The target is a Knr4/Smi1-like domain-containing protein from Actinomycetes: MAQHGQGRSDRMGTVEMSDEQSRVPAVVTDLAKELTVIGPTRGDVIDWNAAETVYGRPFPADYRAFVALFGHGSIEEMVGIRIPALTSEESYQNRVSPLTPDALADATVNNWAAPVQAGEYCLEDLLIWGETAAADTFAWIAADSDPDRWPVAVYSRFELAWSVYPGGMAEFLLRLLHDGFEEWPISDTSLRGVTLPRFLHDQDEEAAWDSGTNPWE

The starting design is a 66-residue minibinder: MSRRYEYFIEKAEELQEALSKVENYEEAKEIVEEFAEKIIEAGGKGTENLLRLAYHRLDLIEKKEQ

Predicted starting complex, target first:
């Protein structure tokens, strides 16, 4: 009987680019099931090599997948997620950014909630990826050479302290939407127990406001 | 981000800076009440949380004077 196995050798070409797209982290897939996107825009296409050049390091896989699926925008007009700058000439405003020099010089900013030990983390390692409408700040502690090992740090305006959470950005967001924190990590409490949380891309939100429509109502 | 979202962040940061420069409760109360009027007028989901945050900060300042 003739075998079909000779046709199998025709697959020796690479499919790694396709496989990279199919390797969306499970936690990001779970976020996609939880968030309802309320606009036509789906994600942003980022030149990650250009971003890596600007920041001097690669970005976490879960963040890259989140940006590809959702992009620059917010959850319920409360939790905003930034995209990276793509050139060194771009302002870091509304982009992934380190702490500003003024923040680094402010001794009151260097305040960490238990159980973080004195000196365990350095403000210089923080890389901001988002914020809340109450001005809480979301960052990674971008110290490890492997960005997939970066924990999340959150500065709460209510507590005036940084707290550190294991896992990456996507795990943090999913836990937030599932009311999964014993101690709530941000100043806003309206997202506790939220049902059918919505995501809106900034482009679609801006267009709605420009047309006189409140896209959240 | 929406103008309302960015407005809230801007006002929260202004509040924190203004309060960092005062230790007098009556002066801080005036600052907080002005902030509260602006946030209530703007409306939206963040209003209650920003008010709670502002009056929490005022309470802390009052306790330091005691």

The site combines strands and loops around target Glu77 and Ala133 with a loop bearing Arg157 and Phe158, and the binder meets it with helices 1 and 3. All structures and changes in binding described here are computed, and none is confirmed by measurement. Each variant is made from the running best and compared with it.

The first variant, A12T/Q16K, alters helix 1, where Ala12 grazes target Ala135 and Gln16 hydrogen-bonds to target Arg157. The pair is predicted to be strongly destabilizing for binding. No reliable pose emerges. A branched threonine may crowd the interface, or lysine may be repelled by Arg157, but the effects cannot be separated.

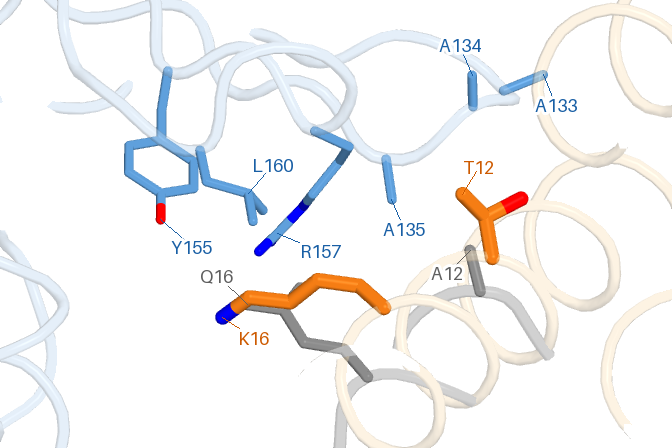
A12T/Q16K is shown near target Ala134, Ala135 and Arg157, with old side chains gray, new ones orange and target residues blue. Throughout, dashed lines are the polar contacts of just the one model drawn; the description keeps to bonds found in a majority of the models.

R4T/N49F replaces binder Arg4, which forms a salt bridge with target Glu77, and Asn49, which hydrogen-bonds to target Asp188. Predicted affinity is greatly reduced. The binder cannot be placed with confidence, plausibly because two acidic target residues lose their partners at once.

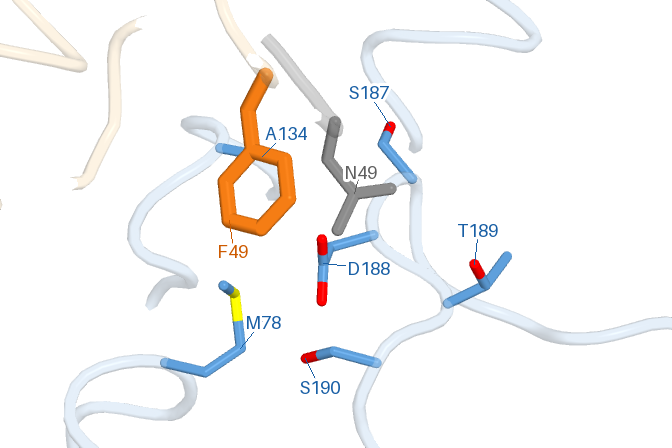
N49F is shown with target Met78, Ala134, Asp188 and Ser190.

Y5D changes binder Tyr5, whose ring lies against target Glu77, Met78 and Glu131 through Ala133. This form is expected to grip the target less tightly. Aspartate keeps only the packing against Ala133 and sits near the like-charged Glu77. Lost packing and repulsion probably outweigh a new salt bridge between binder Glu13 and target Arg157.

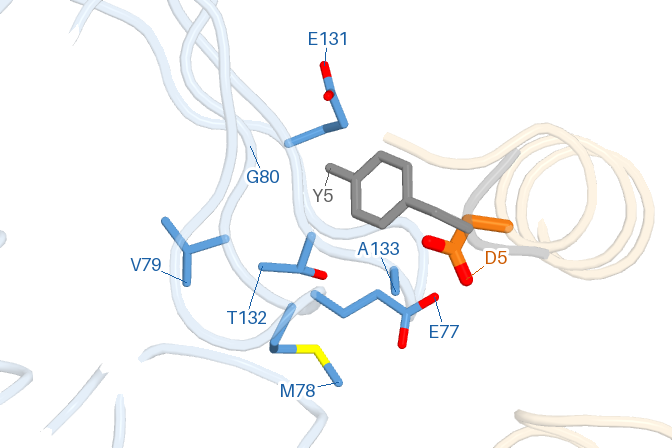
Y5D is shown with target Glu77, Met78, Glu131 and Ala133.

Y5F/I9V changes the same tyrosine along with binder Ile9, which rests on target Glu131 and Ala135. The computed effect is stabilizing for binding, and this variant becomes the running best. Phe5 retains the tyrosine's contacts and adds target Ser74, Val79 and Gly80, while Val9 meets Ala133 and Ala135. The binder's Ser2 and Arg3 gain backbone hydrogen bonds to target Asp202 and Glu206. The smaller side chains may let helix 1 settle closer, though neither can be credited alone.

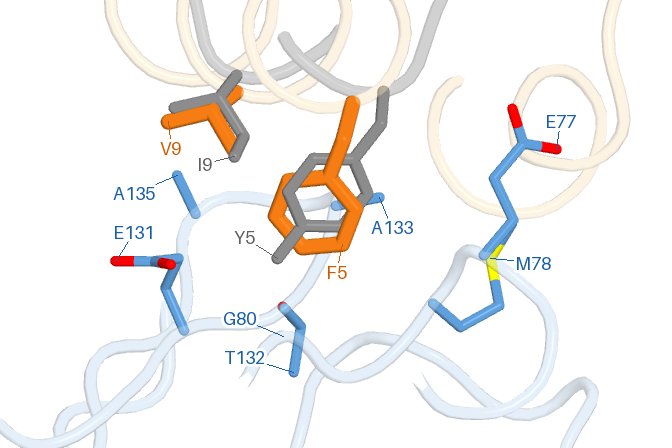
Y5F/I9V is shown with target Glu77, Gly80, Glu131, Ala133 and Ala135.

A12L replaces binder Ala12, which now sits against target Ala134. Modelled affinity falls sharply. Leucine reaches target Ala135 and Arg157, but binder Arg3 loses its hold on Glu206 and Gln16 no longer packs against Arg157. The extra bulk probably wedges helix 1 out of position.

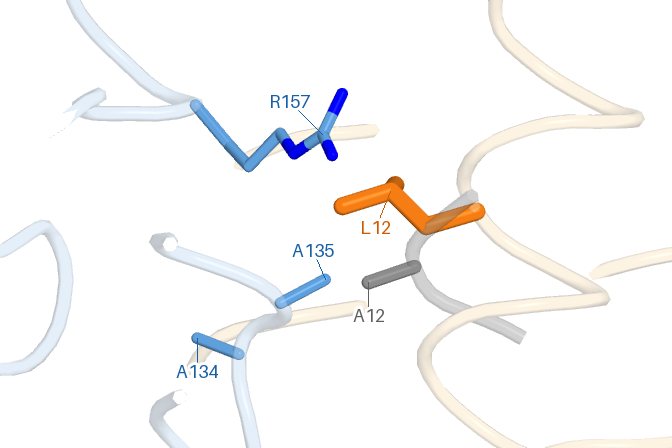
A12L is shown with target Ala134, Ala135 and Arg157.

A12W/E13Y changes that alanine and binder Glu13, which only brushes target Ala135 and Arg157. This form is predicted to grip far less tightly. Trp12 contacts the same residues as leucine, Tyr13 makes little contact, and binder Gln16 loses its hydrogen bond to Arg157. Crowding at position 12 again seems likely, although the tyrosine may contribute.

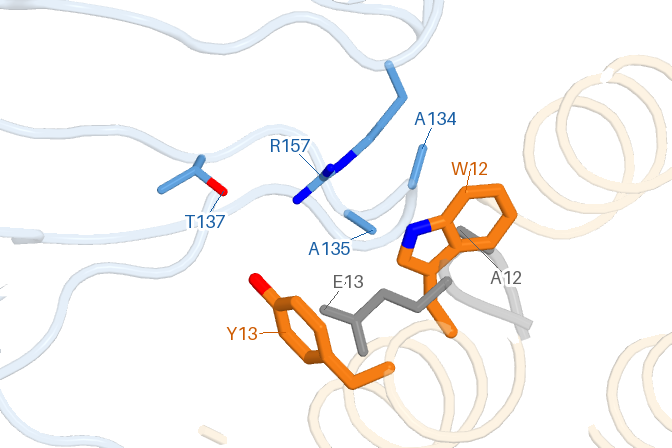
A12W/E13Y is shown with target Ala134, Ala135, Thr137 and Arg157.

V9I/N49I alters binder Val9, which touches target Ala133 and Ala135, and Asn49, which now hydrogen-bonds to target Asp188, Ser190 and the Thr189 backbone. The predicted effect on binding is strongly destabilizing. Ile9 recovers its original contacts, and Ile49 lies against target Ala134 and Asp188 with a side chain unable to hydrogen-bond. That loss is a plausible cause, but binder Met1 and Arg3 also lose packing, and either substitution could be responsible.

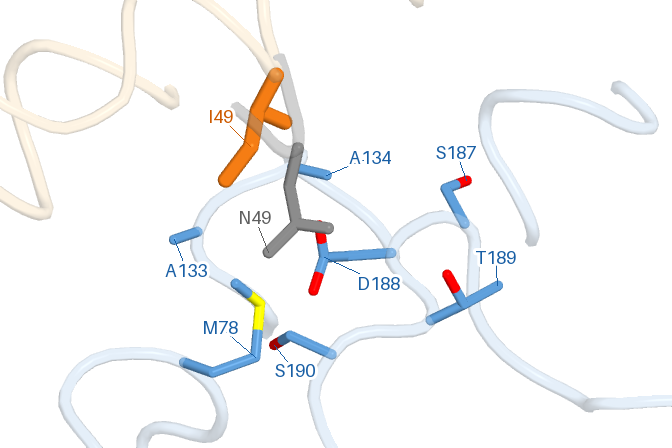
N49I is shown with target Ala134, Asp188, Thr189 and Ser190.

L53Q replaces a helix 3 leucine that rests against target Arg157 and Phe158. Computed affinity is reduced. Glutamine only skims target Ala134 and Ser187, and binder Asn49 and His56 lose hydrogen bonds to the target backbone. A polar amide probably suits the surface beside Phe158 less well than a hydrophobic side chain.

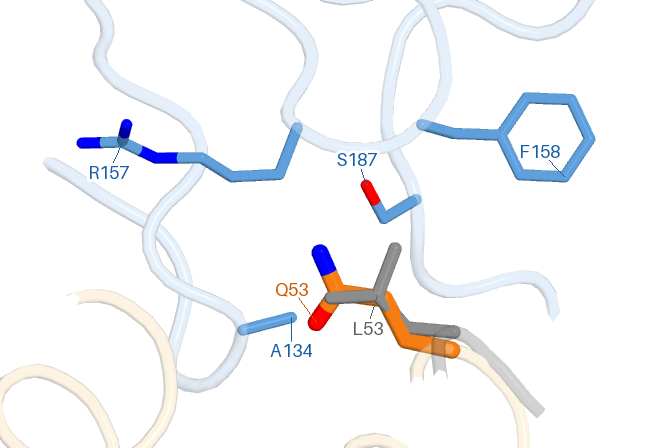
L53Q is shown with target Ala134, Arg157, Phe158 and Ser187.

R4W/F5V changes binder Arg4, which pairs with target Glu77 and leans on Trp209, and Phe5, which spans the strands around target Met78 and Thr132. This form is expected to hold the target much more loosely. Trp4 finds no lasting contact, Val5 reaches only Ala133, and the binder shifts, losing its backbone hydrogen bonds to Asp202 and Glu206. New contacts from binder Phe8 and Lys45 apparently cannot make up for these losses.

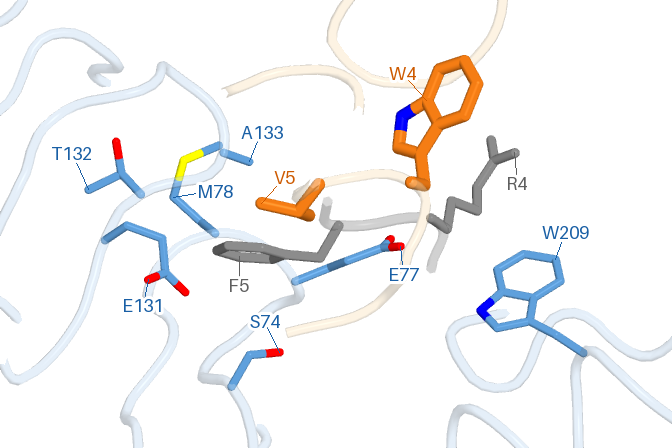
R4W/F5V is shown with target Glu77, Met78, Ala133 and Trp209.

A12S replaces the binder alanine lying against target Ala134. It is predicted to stabilize binding and joins Y5F/I9V in the running best. Serine keeps that packing and adds a hydrogen bond to the backbone of target Ala133. Elsewhere, binder Glu6 gains packing against target Asn94, although Gln16 and Asn49 lose hydrogen bonds. Serine seems small enough for this tight space while offering the target backbone a polar partner.

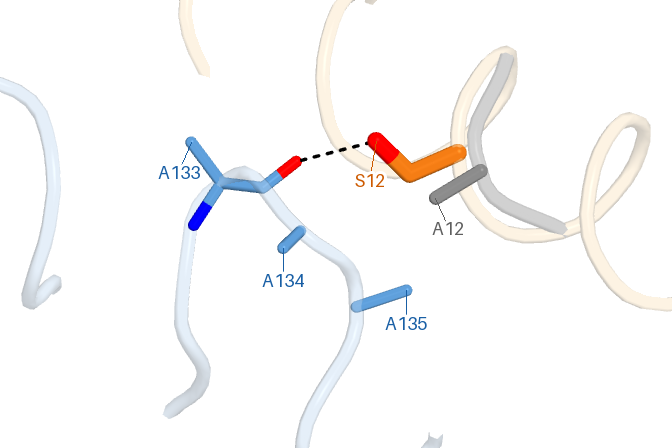
A12S is shown with target Ala133, Ala134 and Ala135.

E6R reverses the charge of binder Glu6, which packs against target Asn94 and hydrogen-bonds to it. Predicted affinity drops. Arginine hardly touches Asn94, and binder Met1 loses contact with target Gly80 and Ile81. The lost hydrogen bond and a disturbed amino terminus may both contribute.

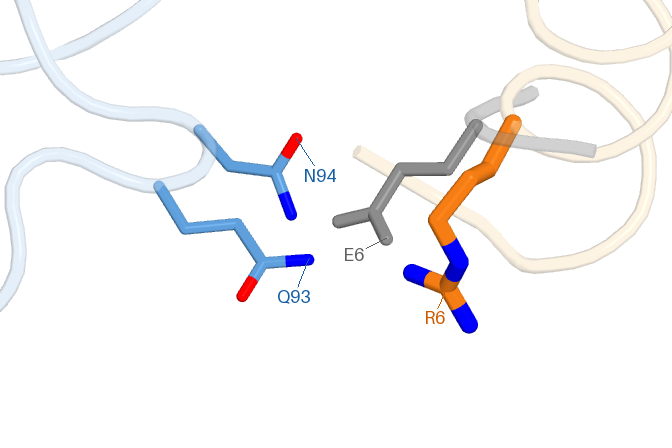
E6R is shown with target Gln93 and Asn94.

E6Q/L60V changes the same glutamate and binder Leu60, which touches target Phe158. This form is modelled to grip about as tightly and is not carried forward. Gln6 preserves the hydrogen bond to Asn94, while Val60 makes no consistent contact. Unless opposing effects cancel, hydrogen bonding probably matters more than charge at position 6, and Leu60 adds little.

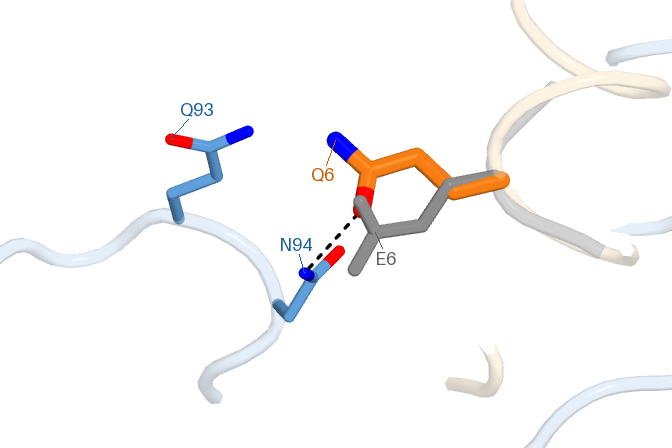
E6Q is shown with target Gln93 and Asn94.

E13A/Q16F replaces binder Glu13, now touching target Ala135 and salt-bridged to Arg157, and Gln16, which lies against target Arg157 and Leu160. The pair is computed to stabilize binding, and both substitutions enter the running best. Ala13 makes only glancing contact, while Phe16 packs against Arg157 and Phe158. An aromatic ring beside these large side chains may more than repay the lost salt bridge, though neither substitution is tested alone.

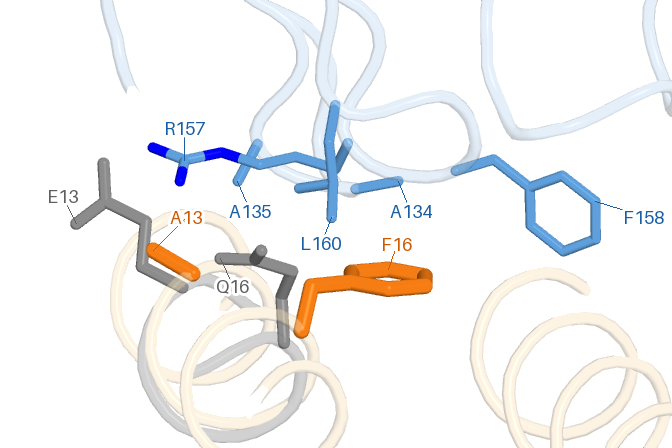
E13A/Q16F is shown with target Ala135, Arg157, Phe158 and Leu160.

R52S shortens binder Arg52, which by now merely grazes target Ser190. Predicted affinity is essentially unchanged, and the running best keeps arginine. Serine has no persistent contact, suggesting that this position contributes little in the current pose.

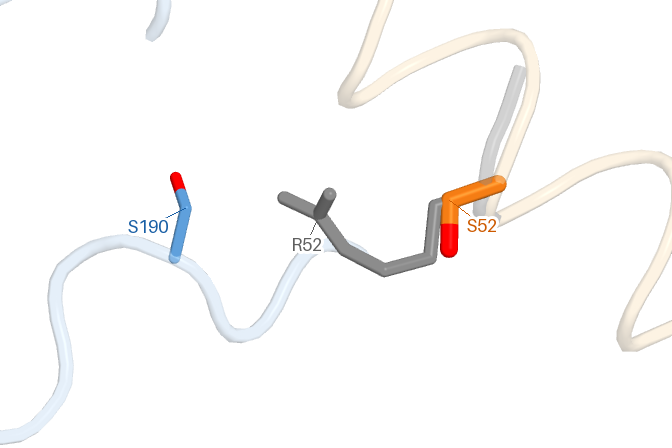
R52S is shown with target Ser190.

R57V replaces binder Arg57, which lies against target Phe158 and hydrogen-bonds to its backbone. This form is expected to grip about as tightly and is not retained. Valine still touches Phe158, but the hydrogen bond is gone, as is binder Leu53's packing against that residue. The contacts do not explain why these losses cost so little.

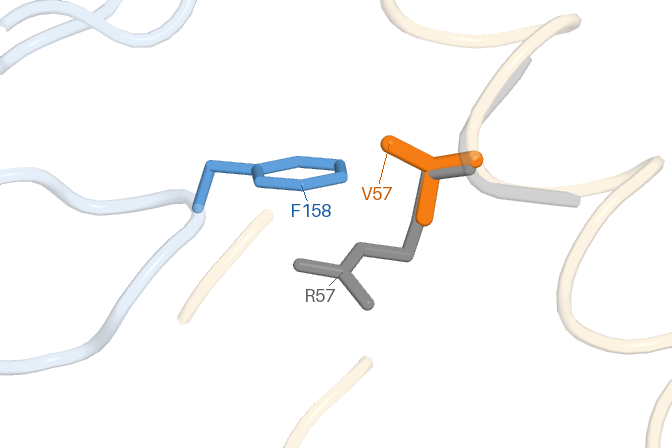
R57V is shown with target Phe158.

The best design overall carries Y5F/I9V/A12S/E13A/Q16F, has a confidently modelled interface, and is predicted to bind far better than the start: MSRRFEYFVEKSAELFEALSKVENYEEAKEIVEEFAEKIIEAGGKGTENLLRLAYHRLDLIEKKEQ

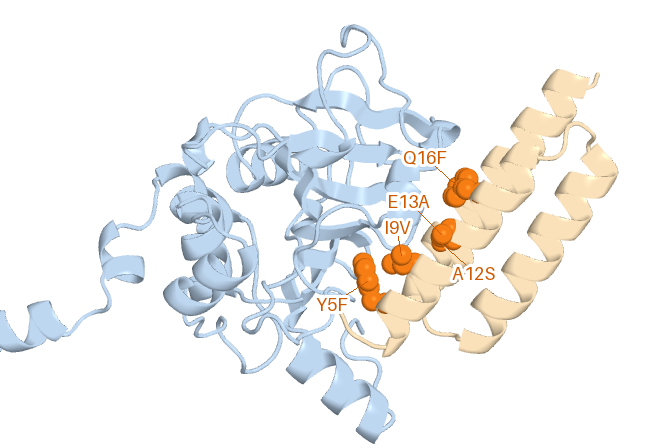
The final complex is shown with the target pale blue, the binder pale orange and side chains that differ from the start as orange spheres.

Against this target, the predictions favor a closely seated helix 1. Phenylalanine at binder position 5, together with valine at 9, covers the target from Ser74 to Gly80 and from Glu131 to Ala135. Beside it, binder Arg4 pairs with target Glu77, position 6 offers a hydrogen bond to Asn94, and the amino terminus meets the acidic helix bearing Asp202 and Glu206. Position 12 is best kept small, with serine bonding to the target backbone, and phenylalanine at 16, paired with alanine at 13, suits target Arg157 and Phe158.

On helix 3, the predictions favor hydrophobic Leu53 and, less certainly, polar Asn49, whereas positions 52, 57 and 60 tolerate smaller residues. They argue against bulk at position 12, arginine at 6, glutamine at 53, and a small or acidic residue in place of the ring at 5.